# Fitting an antibody Fv to a Deinococcus DUF4287 protein

The target is a DUF4287 domain-containing protein from Deinococcus. Its site is largely helical, joining the N-terminal region to later helices and a short loop.

Target sequence: MAKTPEQIKQSYYTNIETKTGVTIPDWLTQIRAKLQAGELARHSDIVDWLKTEHGLGHGYATLLAHDAMKAGEAS

Starting Fv: VH: EVTLKESGPALVKPTQTLTLTCTFSGFSLTDSAMGVGWIRQPPGKALEWLANIDYKDEKDYNPSLKNRLTISKDTSKNQVVLTMTNMDPVDTATYYCARVIFGPFTVWGQGTMVTVSS VL: DIQMTQSPSSLSASVGDRVTITCLASEDIFSELAWYQQKPGKAPKLLIYAATSLDSGVPSRFSGSGSGTDYTLTISSLQPEDFATYYCQQFSLDPLTFGGGTKVEIK

The predicted pose of the binder on its target:
Amino acid sequence: MAKTPEQIKQSYYTNIETKTGVTIPDWLTQIRAKLQAGELARHSDIVDWLKTEHGLGHGYATLLAHDAMKAGEAS
Amino acid sequence: EVTLKESGPALVKPTQTLTLTCTFSGFSLTDSAMGVGWIRQPPGKALEWLANIDYKDEKDYNPSLKNRLTISKDTSKNQVVLTMTNMDPVDTATYYCARVIFGPFTVWGQGTMVTVSS
Amino acid sequence: DIQMTQSPSSLSASVGDRVTITCLASEDIFSELAWYQQKPGKAPKLLIYAATSLDSGVPSRFSGSGSGTDYTLTISSLQPEDFATYYCQQFSLDPLTFGGGTKVEIK
């Protein structure tokens, strides 16, 4: 049986927190603050900012961007 | 159960355009975080990534092949299509489609062998 | 582009042996690495993602380790069904790249 997105996220959350020393809620708070301030707007902006300014890899940046925008999307 | 299946011609002549279709079930490209990618493997050789497309219609191509590749999706049909122009005998390979979630290829199709010869 | 150097390119081992396969990335990939198993004539199968996480249904004799640029797949006690080629793959930076593969042959 293949893993679901939710199962994969749990493994990634652990790695992100371990590698960066920053909790997932704190990451989301930072990203959402940038969105509110208009400094970031699109999913791709968030991904690029995380990669260039915080040194995250593409997979982790994509996950955090997904989570940060999830509250405003109908899914 | 998640499944993917590649379809297309088994034989292509040099210079022709290859069109491959990936038909999948058990997930949708309307679901957040979902993507489909294409990978090829020449006989007896290593895997080579070709292209990805995701639920937001964001597309990524291998830059060594970017001028030759086009990826698209039909979300209502659960299909992803790859087009590769100007085929050459060195492009002879098994072509796979696979589901992508945050990077890894989580489930693979069985693959389809494409031979390019005159 | 991130180059993935996989070693050895092939090995022969006996059932019950501990097998170690290494994958070296040309730059830090932050554990954004997957391992695949491919048996002859079959599609690859995901074994490990995020460097250390086993995919569903993968036997516990498989494990992944490493960080930064150096990663390892270990089979703690090789079984006859483990005869396959193993590939690492980074998903940290486009283009996505694979190692050259390690063919494991059972004596």
């Amino acid at each position: 049986m293949a893993k679901t997105p939710e199962q994969i996220k749990q493994s990634y959350y652990t790695n992100i927190e371990t590698k960066t020393g920053v909790t997932i809620p704190d990451w989301l708070t930072q990203i959402r603050a940038k969105l509110q301030a208009g400094e970031l707007a699109r999913h791709s902006d968030i991904v690029d900012w995380l990669k260039t300014e915080h040194g995250l890899g593409h997979g982790y940046a994509t996950l955090l961007a997904h989570d940060a925008m999830k509250a405003g999307e109908a899914s | 159960e998640v499944t993917l299946k590649e379809s297309g011609p088994a034989l292509v002549k040099p210079t022709q355009t290859l069109t491959l279709t990936c038909t999948f079930s058990g997930f949708s490209l309307t679901d957040s975080a979902m993507g489909v990618g294409w990978i090829r493997q020449p006989p007896g050789k290593a895997l080579e990534w070709l292209a990805n497309i995701d639920y937001k219609d964001e597309k990524d191509y291998n830059p060594s092949l970017k001028n030759r590749l086009t990826i698209s999706k039909d979300t209502s049909k659960n299909q992803v299509v790859l087009t590769m122009t100007n085929m050459d005998p060195v492009d002879t390979a098994t072509y796979y489609c696979a589901r992508v979630i945050f990077g890894p290829f989580t489930v693979w199709g069985q693959g389809t062998m494409v031979t390019v010869s005159s | 582009d991130i180059q993935m150097t996989q070693s050895p390119s092939s090995l022969s081992a006996s059932v019950g042996d501990r097998v170690t396969i290494t994958c070296l990335a040309s730059e830090d990939i932050f554990s954004e690495l997957a391992w695949y198993q491919q048996k002859p004539g079959k599609a690859p199968k995901l074994l490990i993602y995020a460097a250390t996480s086993l995919d569903s249904g993968v036997p516990s004799r498989f494990s992944g380790s490493g960080s930064g640029t150096d990663y390892t797949l270990t089979i703690s006690s090789l079984q006859p069904e483990d005869f396959a080629t193993y590939y690492c793959q980074q998903f940290s930076l486009d283009p996505l790249t694979f190692g050259g593969g390690t063919k494991v042959e059972i004596k």

All structures and binding outcomes here come from prediction rather than measurement. Numbering is sequential along each chain. Binder residues are marked VH or VL, and unmarked residues are the target's. Each round makes swaps in the parent sequence, the best design so far.

## Around target His58 and Tyr60

Q: Could VH K56R with VL D94L boost affinity for the target?

A: Yes, it is predicted to, and both swaps carry forward. VL Asp94 has no steady partner, whereas leucine rests against His58, plausibly adding useful nonpolar contact. VH Arg56 lies against His43, as the lysine does.

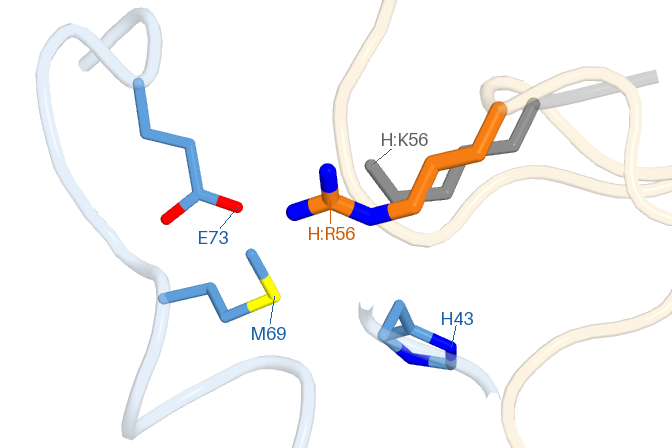
VH K56R near His43, Met69 and Glu73, with the old side chain gray, the new one orange and target residues blue. Each close-up shows one of several predicted models, with close polar atoms joined by dashes; only those that persist from model to model count as bonds in the text.

Q: Which word fits binding after VL S31T and VL L93D: stronger or weaker?

A: Stronger, by a large predicted margin, and both join the parent sequence. VL Ser31 only grazes Asn15 and Tyr60, while threonine hydrogen-bonds to both, perhaps because branching steadies its hydroxyl. VL Asp93 trades leucine's faint touch on His58 for a salt bridge with Lys51. This round cannot divide the credit.

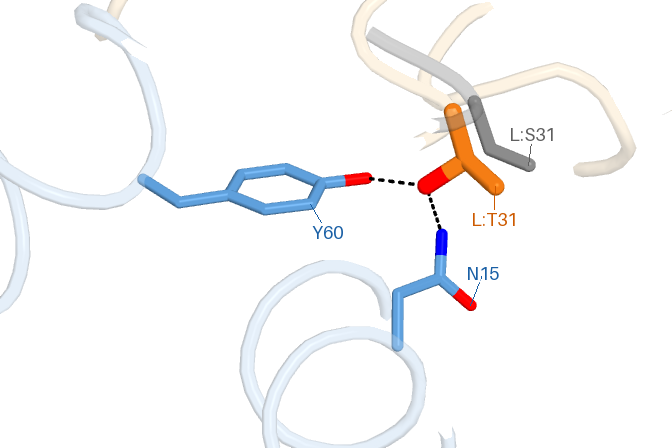
VL S31T beside target Asn15 and Tyr60.

Q: Do VL D55S and VL S92P leave binding better or worse than in the parent sequence?

A: Far worse in the prediction, so neither stays. VL Ser55 loses aspartate's hydrogen bond to the Lys3 backbone. VL Pro92 keeps serine's backbone bond with His58 and adds contact with Gly57, but VL Glu32 loses its own bond to His58. Proline's rigid ring may disturb the fit against this loop.

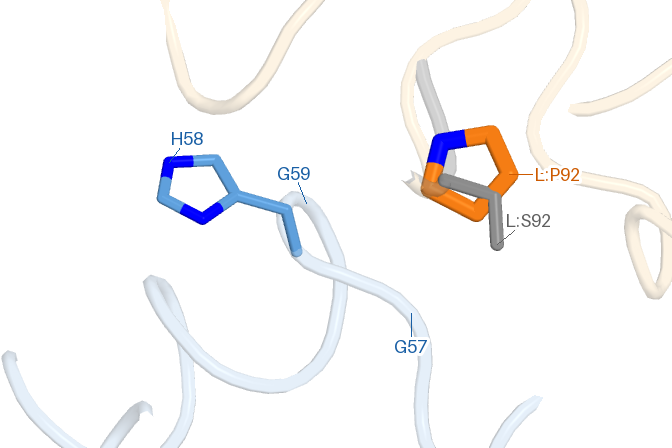
VL S92P beside target Gly57, His58 and Gly59.

## The VH loops at target His43 and His66

Q: Is it correct that VH R56L with VL L54M outperforms the parent sequence?

A: No, predicted binding is on par, and the parent sequence stands. VH Leu56 still leans on His43 without arginine's hydrogen bond, and VH Glu58 supplies one instead, possibly compensating. VL position 54 skims Lys3 either way.

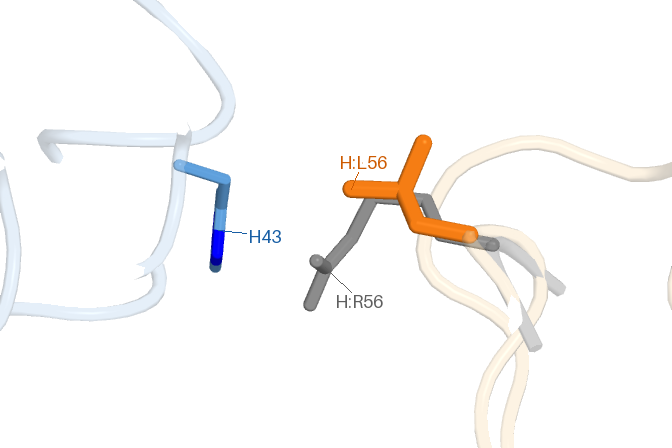
VH R56L beside target His43.

Q: Do VH S32D and VH A33G strengthen or weaken the complex?

A: Neither, as modelled, so they are set aside. VH Asp32 replaces serine's hydrogen bond to His66 with packing and a salt bridge to Lys70. Such charge pairs often gain little when water competes for them. VH Gly33, like alanine, makes only glancing contact.

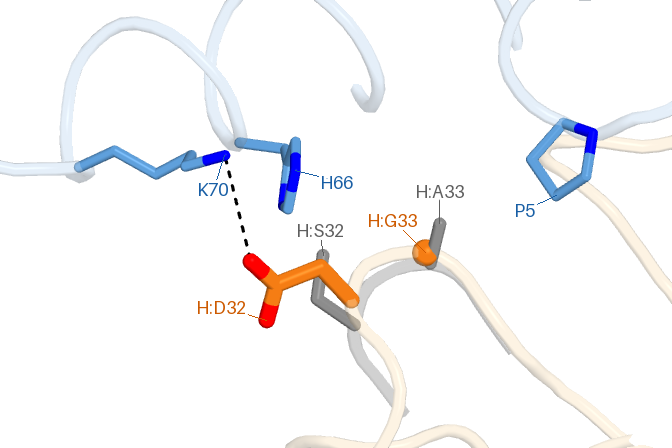
VH S32D and VH A33G near target Pro5, His66 and Lys70.

## CDR-H3 and its neighbouring loops

Q: Would VH G103W with VL E32F bind any differently from the parent sequence?

A: Yes, far more weakly by prediction, and both are dropped. In the parent sequence, VH Gly103 sits close to Tyr12, and VL Glu32 hydrogen-bonds to the backbone from Gly57 to Tyr60. The variant has no reliable modelled arrangement, so crowding by tryptophan and loss of the carboxylate's bonds remain inferences.

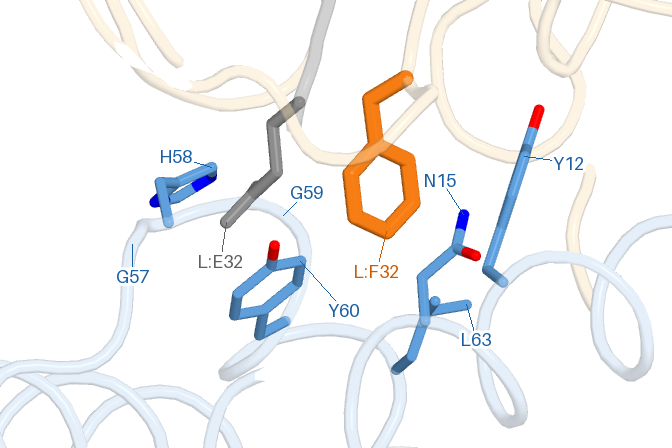
VL E32F near target Tyr12, Asn15 and Gly57 through Tyr60.

Q: Could VH R56T with VL S53T boost binding?

A: No, predicted binding stays level, and neither is kept. VH Thr56 preserves contact with His43 while VH Glu58 takes over the hydrogen bonding. VL Thr53 touches Ser11 where serine bonds to it, suggesting that this bond is dispensable.

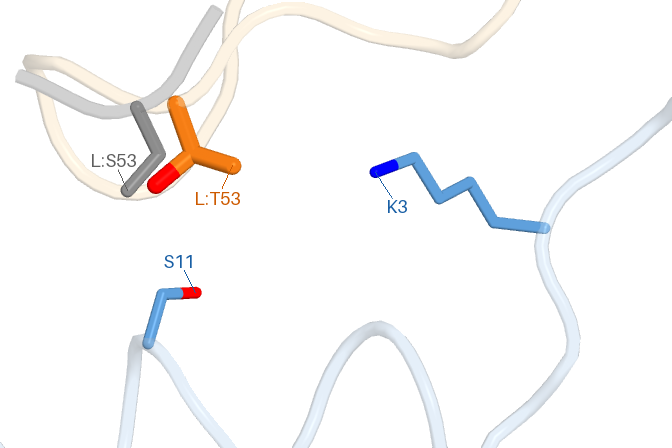
VL S53T beside target Lys3 and Ser11.

Q: Pick the word for binding with VH P104L and VL F30G: stronger or weaker?

A: Stronger, the prediction says, and both enter the parent sequence. VH Pro104 hardly reaches Tyr12, whereas leucine settles against both Ile8 and Tyr12. VL Gly30 gives up phenylalanine's packing on Lys19, Thr20, Leu56 and Tyr60, while VL Phe91 gains contact with Tyr60. Better central packing may outweigh the loss, though neither swap is tested alone.

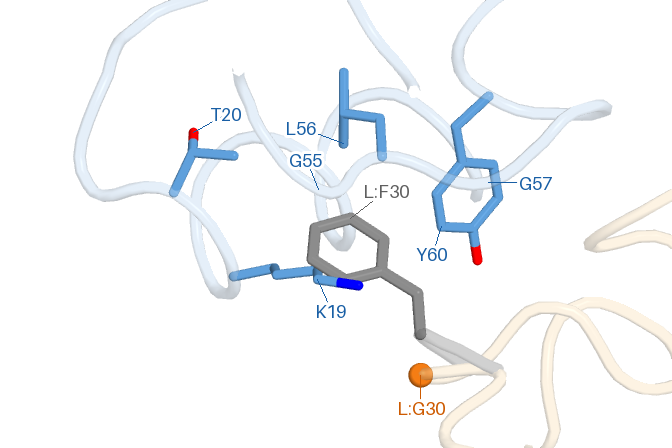
VL F30G near target Lys19, Thr20, Leu56 and Tyr60.

Q: Is binding better or worse after VH Y55S and VL T31I?

A: Much worse, as computed, so the parent sequence holds. VH Ser55 loses the tyrosine's contact with His66. VL Ile31 still meets Asn15 and Tyr60, but lacks threonine's hydroxyl and makes none of its hydrogen bonds. Either loss could account for the drop.

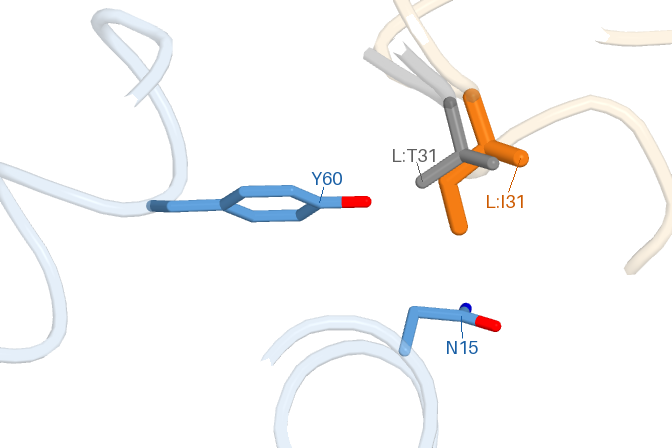
VL T31I beside target Asn15 and Tyr60.

Q: Is it correct that VH F102T with VL D93Y outperforms the parent sequence?

A: No, it is predicted to underperform and is discarded. VH Phe102 spans Lys9, Tyr12, Thr62, Leu63 and His66. Of these, threonine keeps only Thr62 and Leu63, and a new bond to the Gly59 backbone probably cannot replace the ring's reach across helices. VL Tyr93 also forfeits the Lys51 salt bridge.

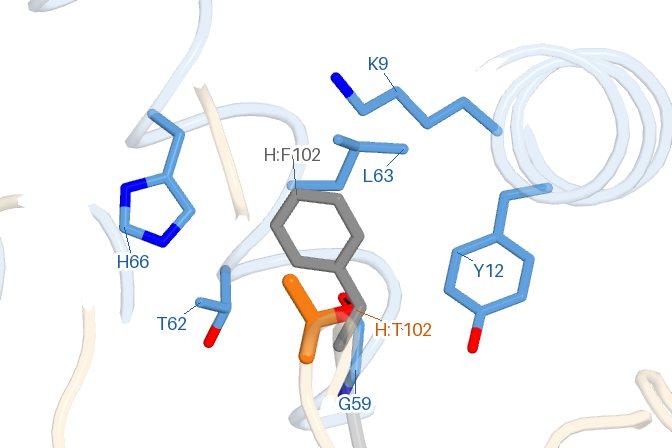
VH F102T among target Lys9, Tyr12, Gly59, Thr62, Leu63 and His66.

Q: Do VH T106Y and VL E32W strengthen or weaken the complex?

A: They greatly weaken the predicted complex, and neither stays. No dependable pose emerges to show new contacts. VH Thr106 only brushes Ala2 and Ile8, while VL Glu32 grips the backbone of Gly57, Gly59 and Tyr60. Suspicion again falls on replacing that glutamate with an aromatic ring.

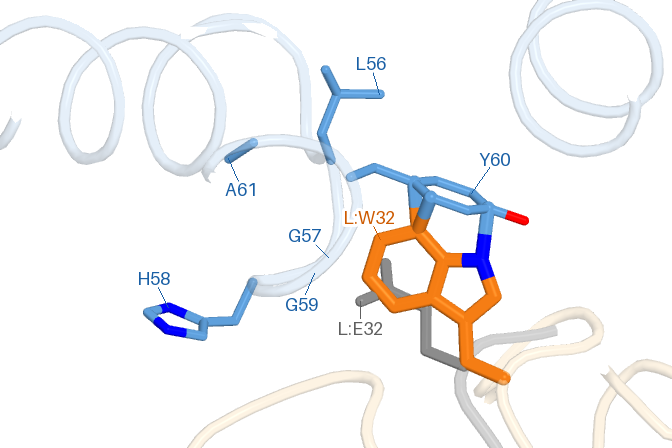
VL E32W beside target Leu56 through Ala61.

## Near target Pro5 and Lys51

Q: Would VH I101Q with VL D55Y change how well the Fv binds?

A: No, essentially no difference is predicted, and the parent sequence remains. VH Gln101 keeps isoleucine's packing on Pro5 and Ile8 and adds a hydrogen bond to the Pro5 backbone. VL Tyr55 exchanges aspartate's bond to Lys3 for contact with Thr4. Gains and losses seem to balance.

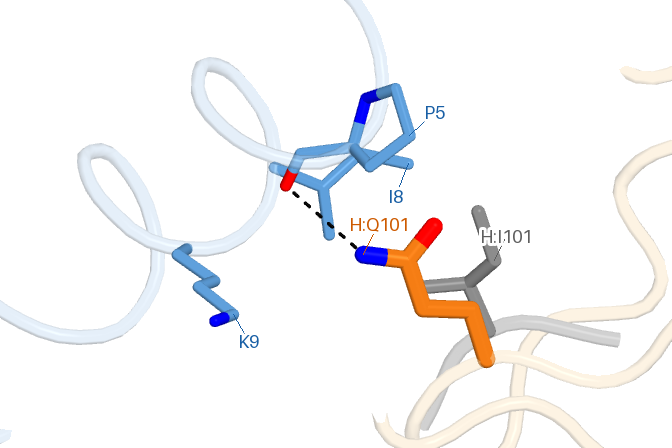
VH I101Q beside target Pro5, Ile8 and Lys9.

Q: Could VH D31E with VL D93G raise affinity?

A: No, it is expected to stay level, so neither is adopted. VH position 31 has no lasting contact with either acid. VL Gly93 loses the Lys51 salt bridge at no evident cost. That hints that VL Thr31 and VH Phe102 matter more in the earlier rounds that also change VL position 93.

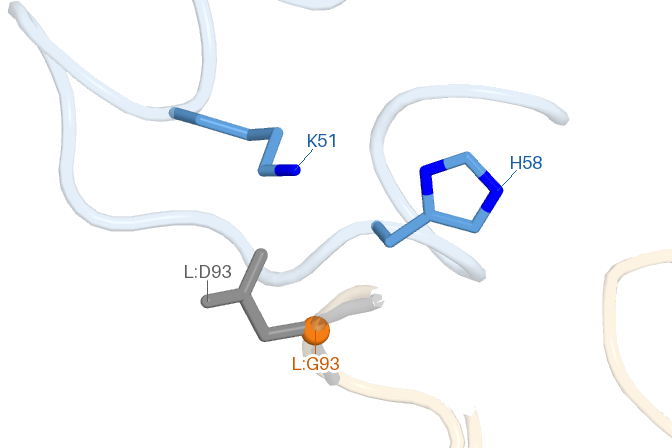
VL D93G near target Lys51 and His58.

## Around target Tyr12

Q: Which describes binding with VH L104Y and VL A50W: stronger or weaker?

A: Weaker, by a wide predicted margin, and both are dropped. VH Leu104 and VL Ala50 each lie against Tyr12, with the alanine's backbone also bonding to Asn15. Large rings may overfill this space, but the variant's pose is too uncertain to confirm it.

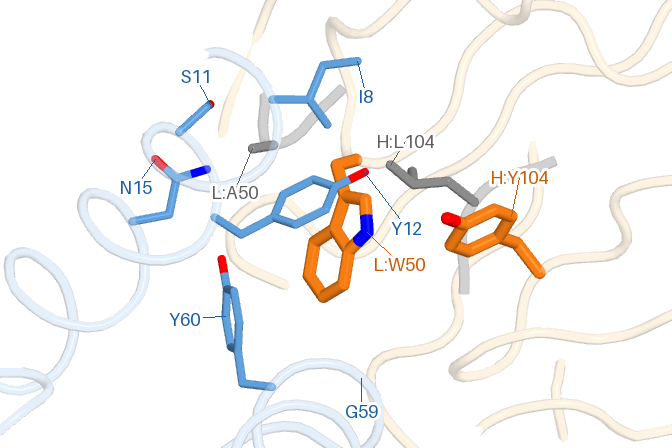
VL A50W and VH L104Y near target Ile8, Ser11, Tyr12 and Asn15.

Q: Do VH S32G and VL F91W leave binding better or worse?

A: Far worse, as modelled, so the parent sequence is unchanged. VH Gly32 loses serine's hydrogen bond to His66. VL Trp91 retains phenylalanine's contacts with Tyr12 and Gly59 but loses Tyr60. Tyr12 also loses its bond to the VH Phe102 backbone and its contact with VH Leu104, suggesting that the larger ring unsettles its neighbours.

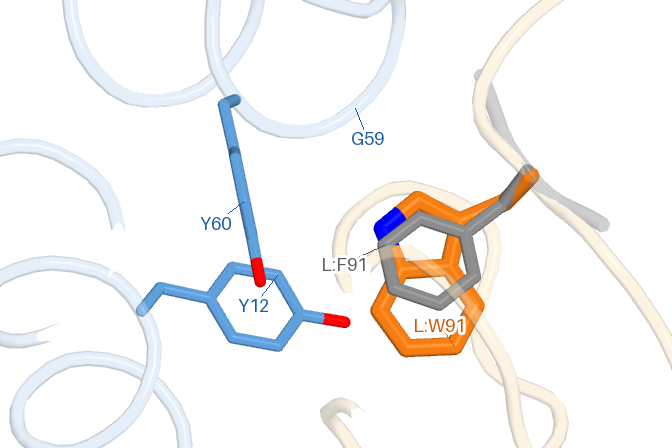
VL F91W beside target Tyr12, Gly59 and Tyr60.

## The whole interface

The best design comes from the eighth round and is predicted to bind far better than the start. It carries VH K56R and P104L, with VL F30G, S31T, L93D and D94L.

Final Fv: VH: EVTLKESGPALVKPTQTLTLTCTFSGFSLTDSAMGVGWIRQPPGKALEWLANIDYRDEKDYNPSLKNRLTISKDTSKNQVVLTMTNMDPVDTATYYCARVIFGLFTVWGQGTMVTVSS VL: DIQMTQSPSSLSASVGDRVTITCLASEDIGTELAWYQQKPGKAPKLLIYAATSLDSGVPSRFSGSGSGTDYTLTISSLQPEDFATYYCQQFSDLPLTFGGGTKVEIK

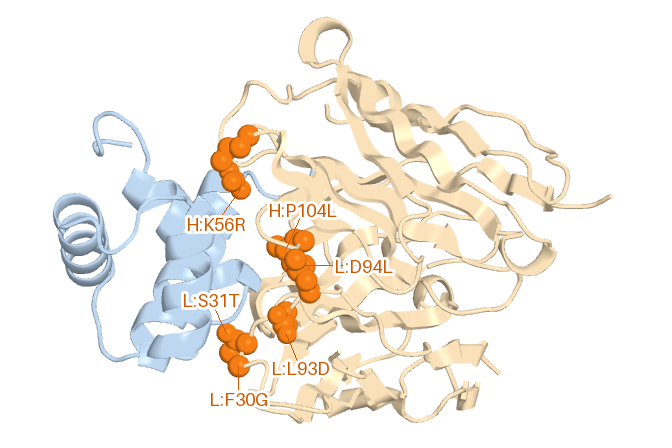
The final complex, with the target pale blue, the binder pale orange and side chains that differ from the start as orange spheres.

Because the swaps come in pairs, preferences at single positions are inferred. The predictions favor closely fitted nonpolar side chains around target Tyr12: VH Phe102, VH Leu104, VL Ala50 and VL Phe91. Beside these they favor a carboxylate at VL 32 for the backbone from Gly57 to Tyr60, and threonine at VL 31 for Asn15 and Tyr60. VL Leu94 on His58 and VH Tyr55 on His66 may add support.

There is more predicted freedom at VH 56, VH 101, VL 53 and VL 93, and salt bridges to Lys51 or Lys70 show no clear benefit. The predictions argue against aromatics at VL 32, proline at VL 92, losing the hydroxyl at VL 31, shrinking VH Phe102, and crowding Tyr12 with larger rings.